Interviewer: The target is hydrogenase 3 maturation endopeptidase HyCI from an unclassified Candidatus Omnitrophota, possibly just one domain of it. Its sequence is: MKKNIKDKISRIVKKGGVVFMGVGNPLRSDDYAGLYVISKLKGDIFIDAGQMPENYTGRIAKIKPRKVLIVDAVDFKAAPGEIGIFDASQAGEFNFSTHGMSLGLFSSQLKQYGVESVLLVGIQPQSLEIKENTLSAVVKKTADELIEILKGGV

The starting binder is a nanobody with this sequence: QVKLQESGGGLVQPGESLTLSCAVSVRASDIEITGWYRQAPGKQREMVASIRTSGTTNYLDSVKGRFTVSRDNTKNTVKLQMNSLKPEDTAIYYCNALADENGVLRFYWGQGTQVTVSS

The two are predicted to dock like this:
């Protein structure tokens, strides 16, 4: 993981007031990445949203976080296992996530509840083939690095 | 704010060539990936060619060997050389940039330029 991305996520976590949300499909290889990351973390600020992040708006409104970070597989035409931080409002503009349209609308809803920013932490997939609970080695390495950052800030 | 402006589109016959150009309003060093997408009527927008800051390129399989993407960091421009044009290349061509803005990646699009290859 690039140092500037690691440092930015670490600063966000250290400042606090963050809800982390995993989004994905555990039946489609690297589309499991967001759920895998969240599955390794404990606390009420870690939400396993599956494919339906909009079902958790009420829970987020109750927590009243400063930021929401959504972890998802994102095809931004990078090398497999690369990670980037995106404004979640753009998630629907480019078909680069299977959940992009709903994430854009979801981001708008959260901002109406006073969330300052909704960021998408995107991991470039290597494979989206139908395989249960399976990550490619390069994606799993990045996901494990992200888990360590998130554990260190809780 | 990043602004992108395409030029060079037009009407051509099969087998002819066009060069598309995209002027970018920011320094090339602030752009992680730039390139070209296209959208034909009734179809989804698809990546045609991309070029990273490193110079690494990627191409849609159907255009490999016919299209070449390049960037001129001095003029802050991205070019798409399109050779051996076919009717199926008819589309609106969009310049695209993925810019790093204080550690947050953002997509930017031009307005598009029409390329029409007569059948």
């Amino acid at each position: 993981m690039k140092k500037n991305i690691k440092d930015k996520i670490s600063r966000i976590v250290k400042k606090g007031g963050v809800v982390f949300m995993g989004v994905g499909n555990p039946l489609r290889s690297d589309d499991y990445a967001g759920l895998y990351v969240i599955s390794k973390l404990k606390g009420d600020i870690f939400i396993d949203a599956g494919q339906m992040p909009e079902n958790y708006t009420g829970r987020i409104a109750k927590i009243k976080p400063r930021k929401v970070l959504i972890v998802d597989a994102v095809d931004f035409k990078a090398a497999p296992g690369e990670i980037g931080i995106f404004d979640a409002s753009q998630a629907g503009e480019f078909n680069f996530s299977t959940h992009g349209m709903s994430l854009g609308l979801f981001s708008s809803q959260l901002k109406q509840y006073g969330v300052e920013s909704v960021l998408l932490v995107g991991i470039q997939p290597q494979s989206l083939e139908i395989k249960e609970n399976t990550l490619s080695a390069v994606v799993k390495k990045t996901a494990d690095e992200l888990i360590e950052i998130l554990k260190g800030g809780v | 704010q990043v602004k992108l402006q395409e030029s060079g589109g037009g009407l051509v016959q099969p087998g002819e060539s066009l060069t598309l150009s995209c002027a970018v309003s920011v320094r090339a060093s602030d752009i992680e990936i730039t390139g070209w997408y296209r959208q034909a009527p009734g179809k989804q927008r698809e990546m045609v060619a991309s070029i990273r800051t490193s110079g690494t390129t990627n191409y849609l399989d159907s255009v490999k060997g016919r299209f070449t993407v390049s960037r001129d960091n001095t003029k802050n421009t991205v070019k798409l050389q399109m050779n051996s044009l076919k009717p199926e290349d008819t589309a609106i061509y969009y310049c695209n940039a993925l810019a790093d803005e204080n550690g947050v990646l953002r997509f930017y699009w031009g307005q598009g330029t029409q390329v029409t290859v007569s059948s």

Where do they meet?

Designer: The site includes a target strand from Glu82 to Asp87, a loop around Phe76 and Lys77, and Phe94 in a helix. The binder's CDR3 lies along the strand, with Leu105 hydrogen-bonded backbone to backbone with target Ile85. Binder Glu32, Arg52 and Arg106 form salt bridges with target Lys2, Glu82 and Asp87, respectively.

All structures and outcomes here come from computation, not measurement. Numbering is sequential along each chain, with no antibody scheme.

Interviewer: Each trial changes the best binder so far, which we'll call the reference. If it acquires Asn58→Tyr, which way does binding move?

Designer: Probably nowhere; the prediction stays about flat. In CDR2, Asn58 has no lasting target contact, while tyrosine reaches target Lys77. Binder Trp109 also gains a hydrogen bond to target Glu93. A ring can suit lysine's long carbon chain, but these additions bring no clear benefit, so the reference stays.

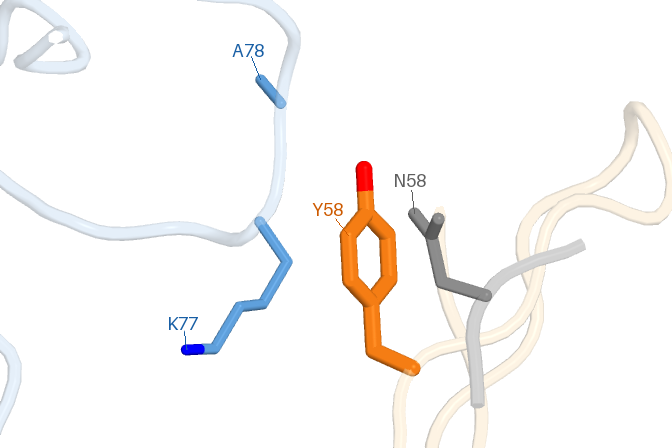
Asn58→Tyr near target Lys77 and Ala78, with the old side chain in gray, the new in orange and target residues in blue. Each close-up shows one of several predicted models, with close polar atoms joined by dashes; the description keeps to bonds found in a majority of the models.

Interviewer: Where does Asn58→Tyr + Asn96→Ile stand relative to the reference?

Designer: Ahead, in the prediction, and both changes carry forward. Tyr58 again rests against target Lys77. Since tyrosine alone makes little difference, Ile96 in CDR3 appears responsible, at least alongside it. The contacts don't explain why: neither residue at 96 steadily touches the target here, and the binder loses Glu32's bridge to target Lys2 and Phe107's contact with target Phe86.

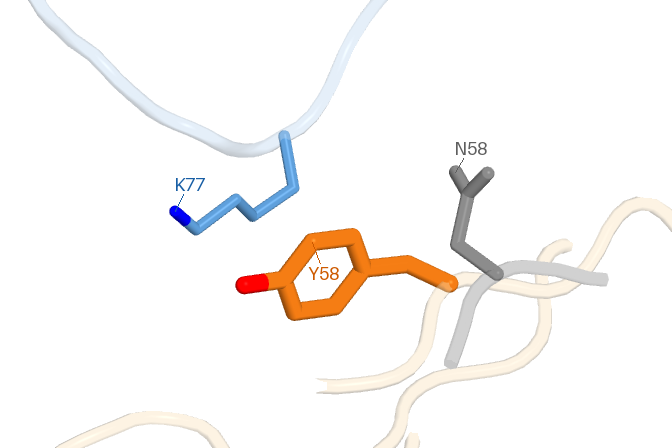
Asn58→Tyr beside target Lys77.

Interviewer: Does Leu98→Tyr + Leu105→Val give better affinity?

Designer: No, predicted affinity is poorer, and we keep the reference. Both sit in CDR3, where the leucines lean on target Phe86. Tyr98 moves to target Phe94 and Phe96. Val105 retains Phe86 and the Ile85 backbone bond, adding another to target Asp87. Losing leucine's fit against Phe86 may outweigh these gains, though either change could be the cause.

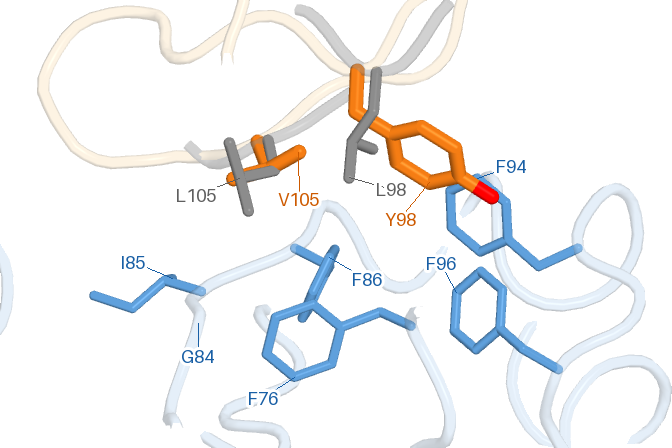
Leu98→Tyr and Leu105→Val among target Phe76, Ile85, Phe86, Phe94 and Phe96.

Interviewer: Suppose the reference takes Leu98→Met + Val104→Asn + Phe107→Ile. What happens to binding?

Designer: It is expected to fall sharply, with no reliable placement of the binder, so these are dropped. In the reference, Leu98 meets target Phe86, Val104 nestles against target Ile85, Phe86, Asp87 and Leu119, and Phe107 against target Phe94 and Phe96. A polar amide and the loss of a ring could both disturb this largely greasy CDR3 interface, but their effects aren't separable.

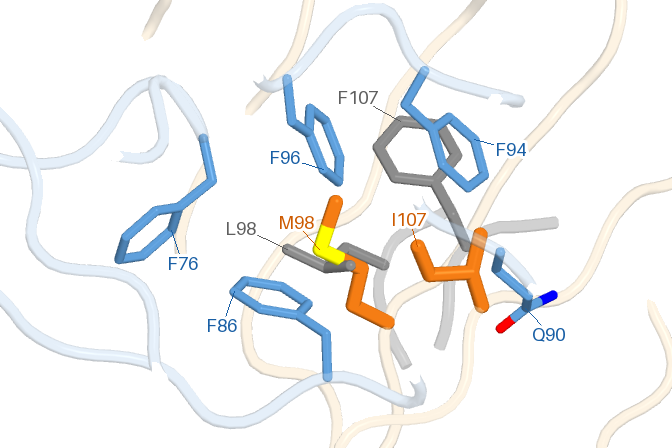
Leu98→Met and Phe107→Ile near target Phe76, Phe86, Phe94 and Phe96.

Interviewer: How does Leu98→Val + Leu105→Val compare?

Designer: Far behind the reference, by prediction, and it isn't kept. Both leucines flanking target Phe86 become shorter, and no trustworthy complex emerges. Val105 still allows a defined complex when paired with Tyr98, so valine at 98 seems the less tolerable partner, perhaps because it reaches too little of the aromatic surface.

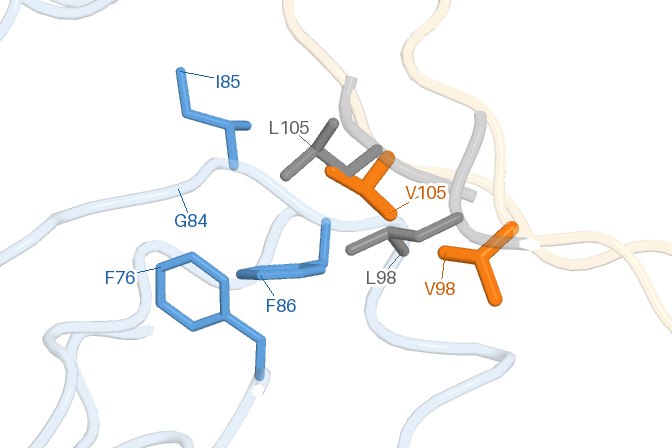
Leu98→Val and Leu105→Val near target Phe76, Gly84, Ile85 and Phe86.

Interviewer: Would Ile33→Gln improve affinity?

Designer: Yes, predicted affinity is far better, and this becomes the reference. In CDR1, Ile33 only grazes target Phe76 and Lys77. Glutamine hydrogen-bonds to the backbone of Phe76. Loops often leave backbone groups available, and an amide can satisfy one where isoleucine cannot, which plausibly explains the gain.

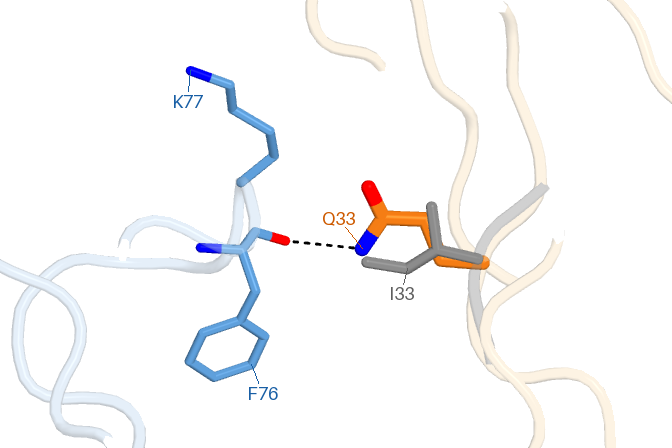
Ile33→Gln beside target Phe76 and Lys77.

Interviewer: With Asp100→Gly + Gly103→Ser + Arg106→Asp, which direction does binding go?

Designer: Steeply downward, most likely; the binder's position becomes uncertain, and the reference stands. Within CDR3, Asp100 originally brushes target Asn4, and Gly103 brushes target Lys8 and Ile85. Arg106 bridges to target Asp87 and lies against Gln90. Aspartate there could repel Asp87, while moving a glycine could reshape the loop. Either might contribute.

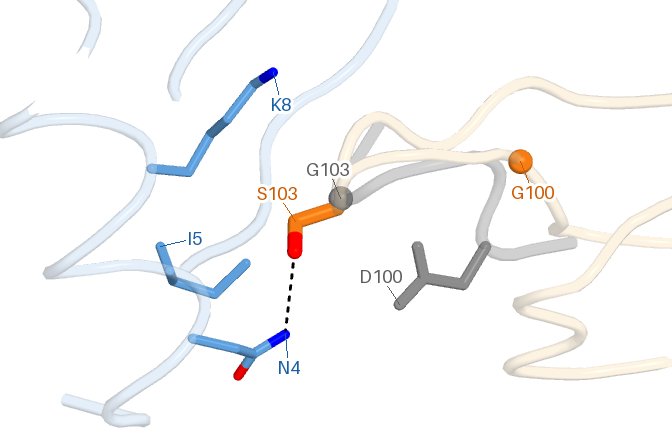
Asp100→Gly and Gly103→Ser near target Asn4, Ile5 and Lys8.

Interviewer: Where would you place Arg52→His + Ile96→Trp + Phe107→Met?

Designer: Behind the reference in modelled binding, so it's set aside. In CDR2, His52 loses arginine's bridge to target Glu82 and contact with Ala78, merely skimming Lys2. Ile96 touches target Phe94 in the current reference, but tryptophan finds no stable partner. Met107 keeps target Phe94 and the backbone bond to Gln90, yet loses Phe86 and Phe96. Gains elsewhere, including binder Glu32's bridge to target Lys2, apparently don't compensate.

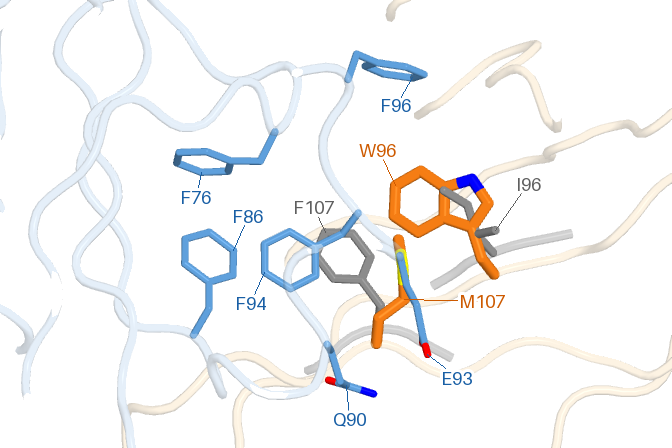
Ile96→Trp and Phe107→Met near target Phe86, Gln90, Phe94 and Phe96.

Interviewer: Is affinity any better with Arg52→Val + Val104→Pro + Phe107→Ile?

Designer: No, computed affinity is much poorer, and none is retained. Val52 touches target Ala78 but cannot bridge to Glu82. Pro104 keeps valine's neighbours, although proline constrains the backbone and cannot donate a hydrogen bond. Ile107 holds target Phe94 but trades Phe86 and Phe96 for Glu93. Binder Asn102 loses its backbone bond to target Lys8, while binder Asp100 gains a bridge to it. The damage may be shared among the changes.

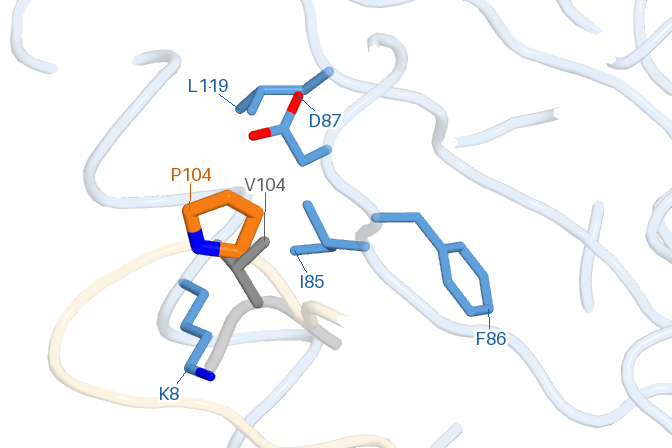
Val104→Pro among target Lys8, Ile85, Phe86, Asp87 and Leu119.

Interviewer: If the reference acquires Tyr58→Arg, how does binding respond?

Designer: It is predicted to weaken, so tyrosine stays. Arginine preserves the contact with target Lys77 and adds a hydrogen bond to the backbone of target Ala78. It also brings positive charge beside a lysine, which may cost more than the bond provides.

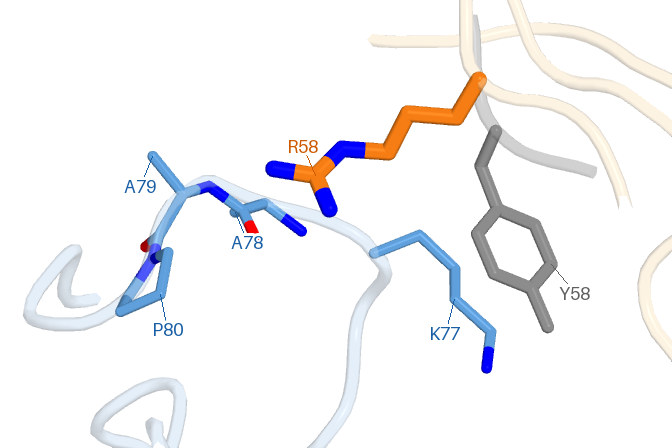
Tyr58→Arg beside target Lys77, Ala78, Ala79 and Pro80.

Interviewer: Where does Arg52→Leu + Val104→Glu rank?

Designer: Well behind in the prediction, with no dependable binding arrangement, so the reference holds. Leu52 cannot form the bridge to target Glu82. Glu104 would put negative charge where valine meets target Ile85, Phe86 and Leu119, next to acidic Asp87. Both look unfavorable, and this trial can't divide the blame.

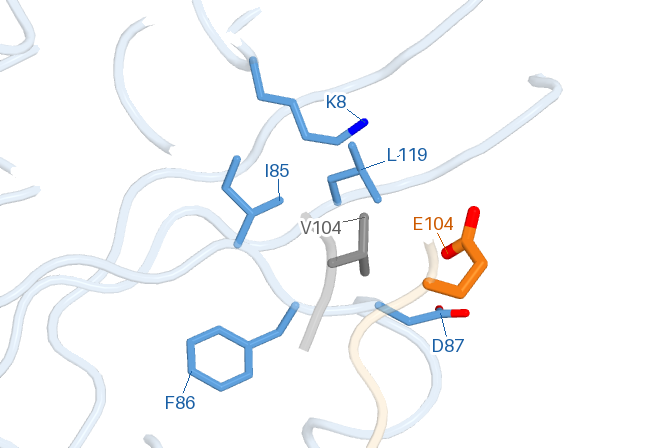
Val104→Glu, with the variant laid onto the earlier design's pose, near target Lys8, Ile85, Phe86, Asp87 and Leu119.

Interviewer: Does Arg106→Ile raise affinity?

Designer: No, expected affinity is about equal, and we stay with arginine. Isoleucine gives up the bridge to target Asp87 and only lightly meets Asp87 and Gln90. Binder Trp109 also loses touch with target Glu93. The bridge therefore seems dispensable. The earlier collapse involving Asp106 probably reflects the negative charge or the accompanying changes, more than the missing bridge.

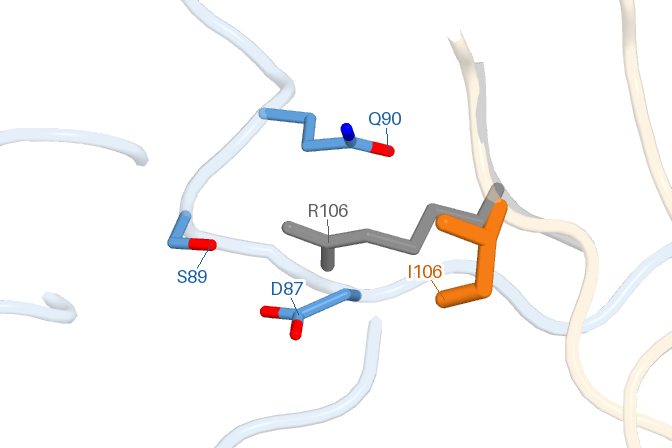
Arg106→Ile beside target Asp87, Ser89 and Gln90.

Interviewer: Which way would Arg52→Gly move binding?

Designer: Downward, most likely, leaving the reference in place. Glycine loses both the bridge to target Glu82 and the contact with Ala78. Binder Gln33 gains contacts with target Lys77, and binder Leu98 with target Phe76, without making up the difference. This single change suggests arginine is worthwhile despite sitting near the target's positive Lys2.

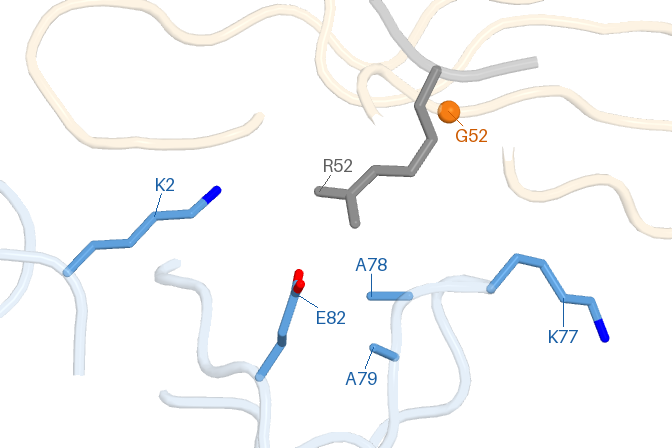
Arg52→Gly near target Lys2, Lys77, Ala78, Ala79 and Glu82.

Interviewer: How does Arg52→Lys + Asp100→Thr stand against the reference?

Designer: Behind it, as computed, so neither is adopted. Lysine keeps the bridge to target Glu82 but loses Ala78, and Thr100 loses aspartate's faint contact with target Asn4. Arginine's broad, flat tip may offer something beyond charge, though the threonine could also account for the drop.

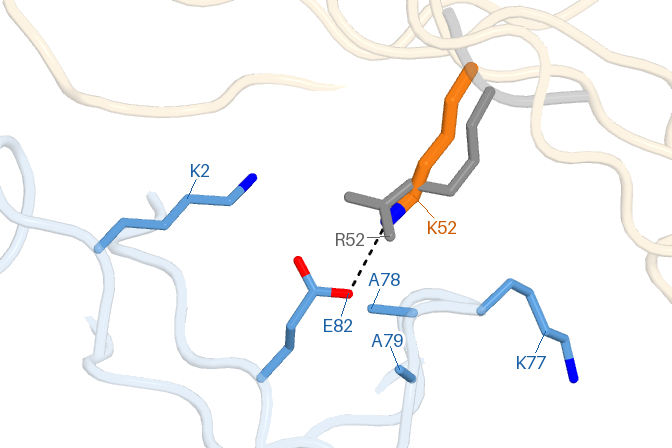
Arg52→Lys near target Lys2, Lys77, Ala78, Ala79 and Glu82.

Interviewer: Does Thr53→Asp + Thr56→Ile + Leu105→Trp give better affinity?

Designer: Yes, better predicted affinity, and all three carry forward. Neither CDR2 threonine has a steady target contact. Asp53 now lightly meets target Lys2, a suitable opposite charge, and Ile56 skims target Lys77, Ala79 and Glu82. Trp105 keeps leucine's contacts, extends to target Ile5, Phe76 and Gly84, and adds a backbone bond to Asp87. Binder Glu32 regains its bridge to target Lys2, while binder Val104 loses target Ile85 and Phe86. The large ring filling a hydrophobic patch is an appealing explanation, but it isn't tested alone.

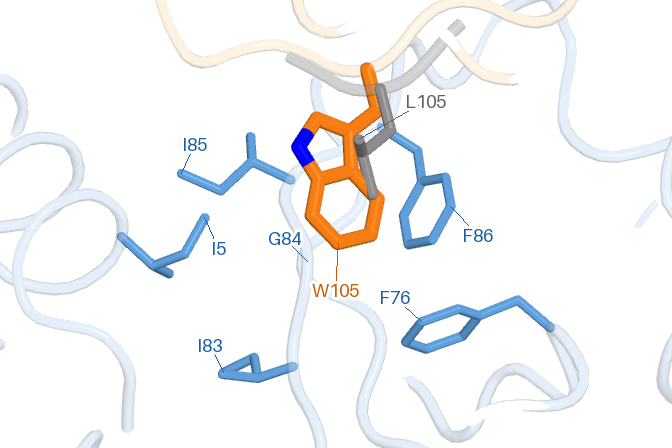
Leu105→Trp among target Ile5, Phe76, Ile83, Gly84, Ile85 and Phe86.

Interviewer: Which design is best overall?

Designer: That one, carrying Ile33→Gln + Thr53→Asp + Thr56→Ile + Asn58→Tyr + Asn96→Ile + Leu105→Trp. It is predicted to bind far better than the start, with a confidently modelled interface. Its sequence is: QVKLQESGGGLVQPGESLTLSCAVSVRASDIEQTGWYRQAPGKQREMVASIRDSGITYYLDSVKGRFTVSRDNTKNTVKLQMNSLKPEDTAIYYCIALADENGVWRFYWGQGTQVTVSS

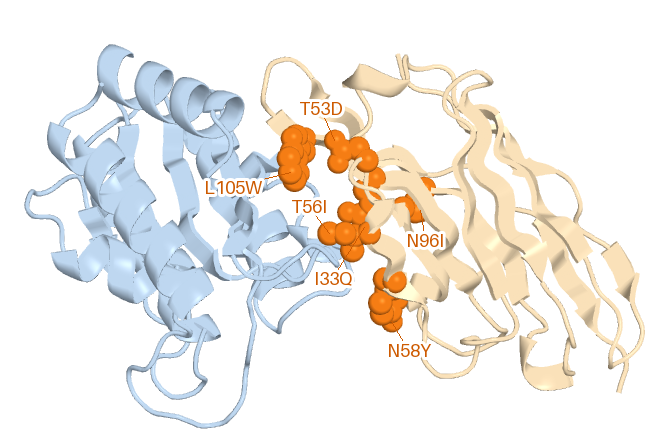
The whole final complex, with the target in pale blue, the binder in pale orange and side chains that differ from the start as orange spheres.

Interviewer: What does this target want from a binder?

Designer: The predictions favor a CDR3 that pairs its backbone with target Ile85 and Asp87 and covers the hydrophobic surface around target Phe86 and Phe94. On the binder, that means Leu98, Val104, Phe107 and a large hydrophobic residue at 105, though the evidence comes from combined changes. Isoleucine is preferred to asparagine at 96.

Near the target's Phe76 loop, they favor glutamine at binder position 33 to bond with the backbone, and arginine at 52 to reach target Glu82. Tyrosine or asparagine appears acceptable at 58, and arginine or isoleucine at 106.

They disfavor arginine at 58 beside target Lys77, and every tested variant that replaces Arg52. More tentatively, avoid shortening Leu98 and Leu105 together, giving up the ring at 107, putting polar residues or proline at 104, or placing negative charge near target Asp87.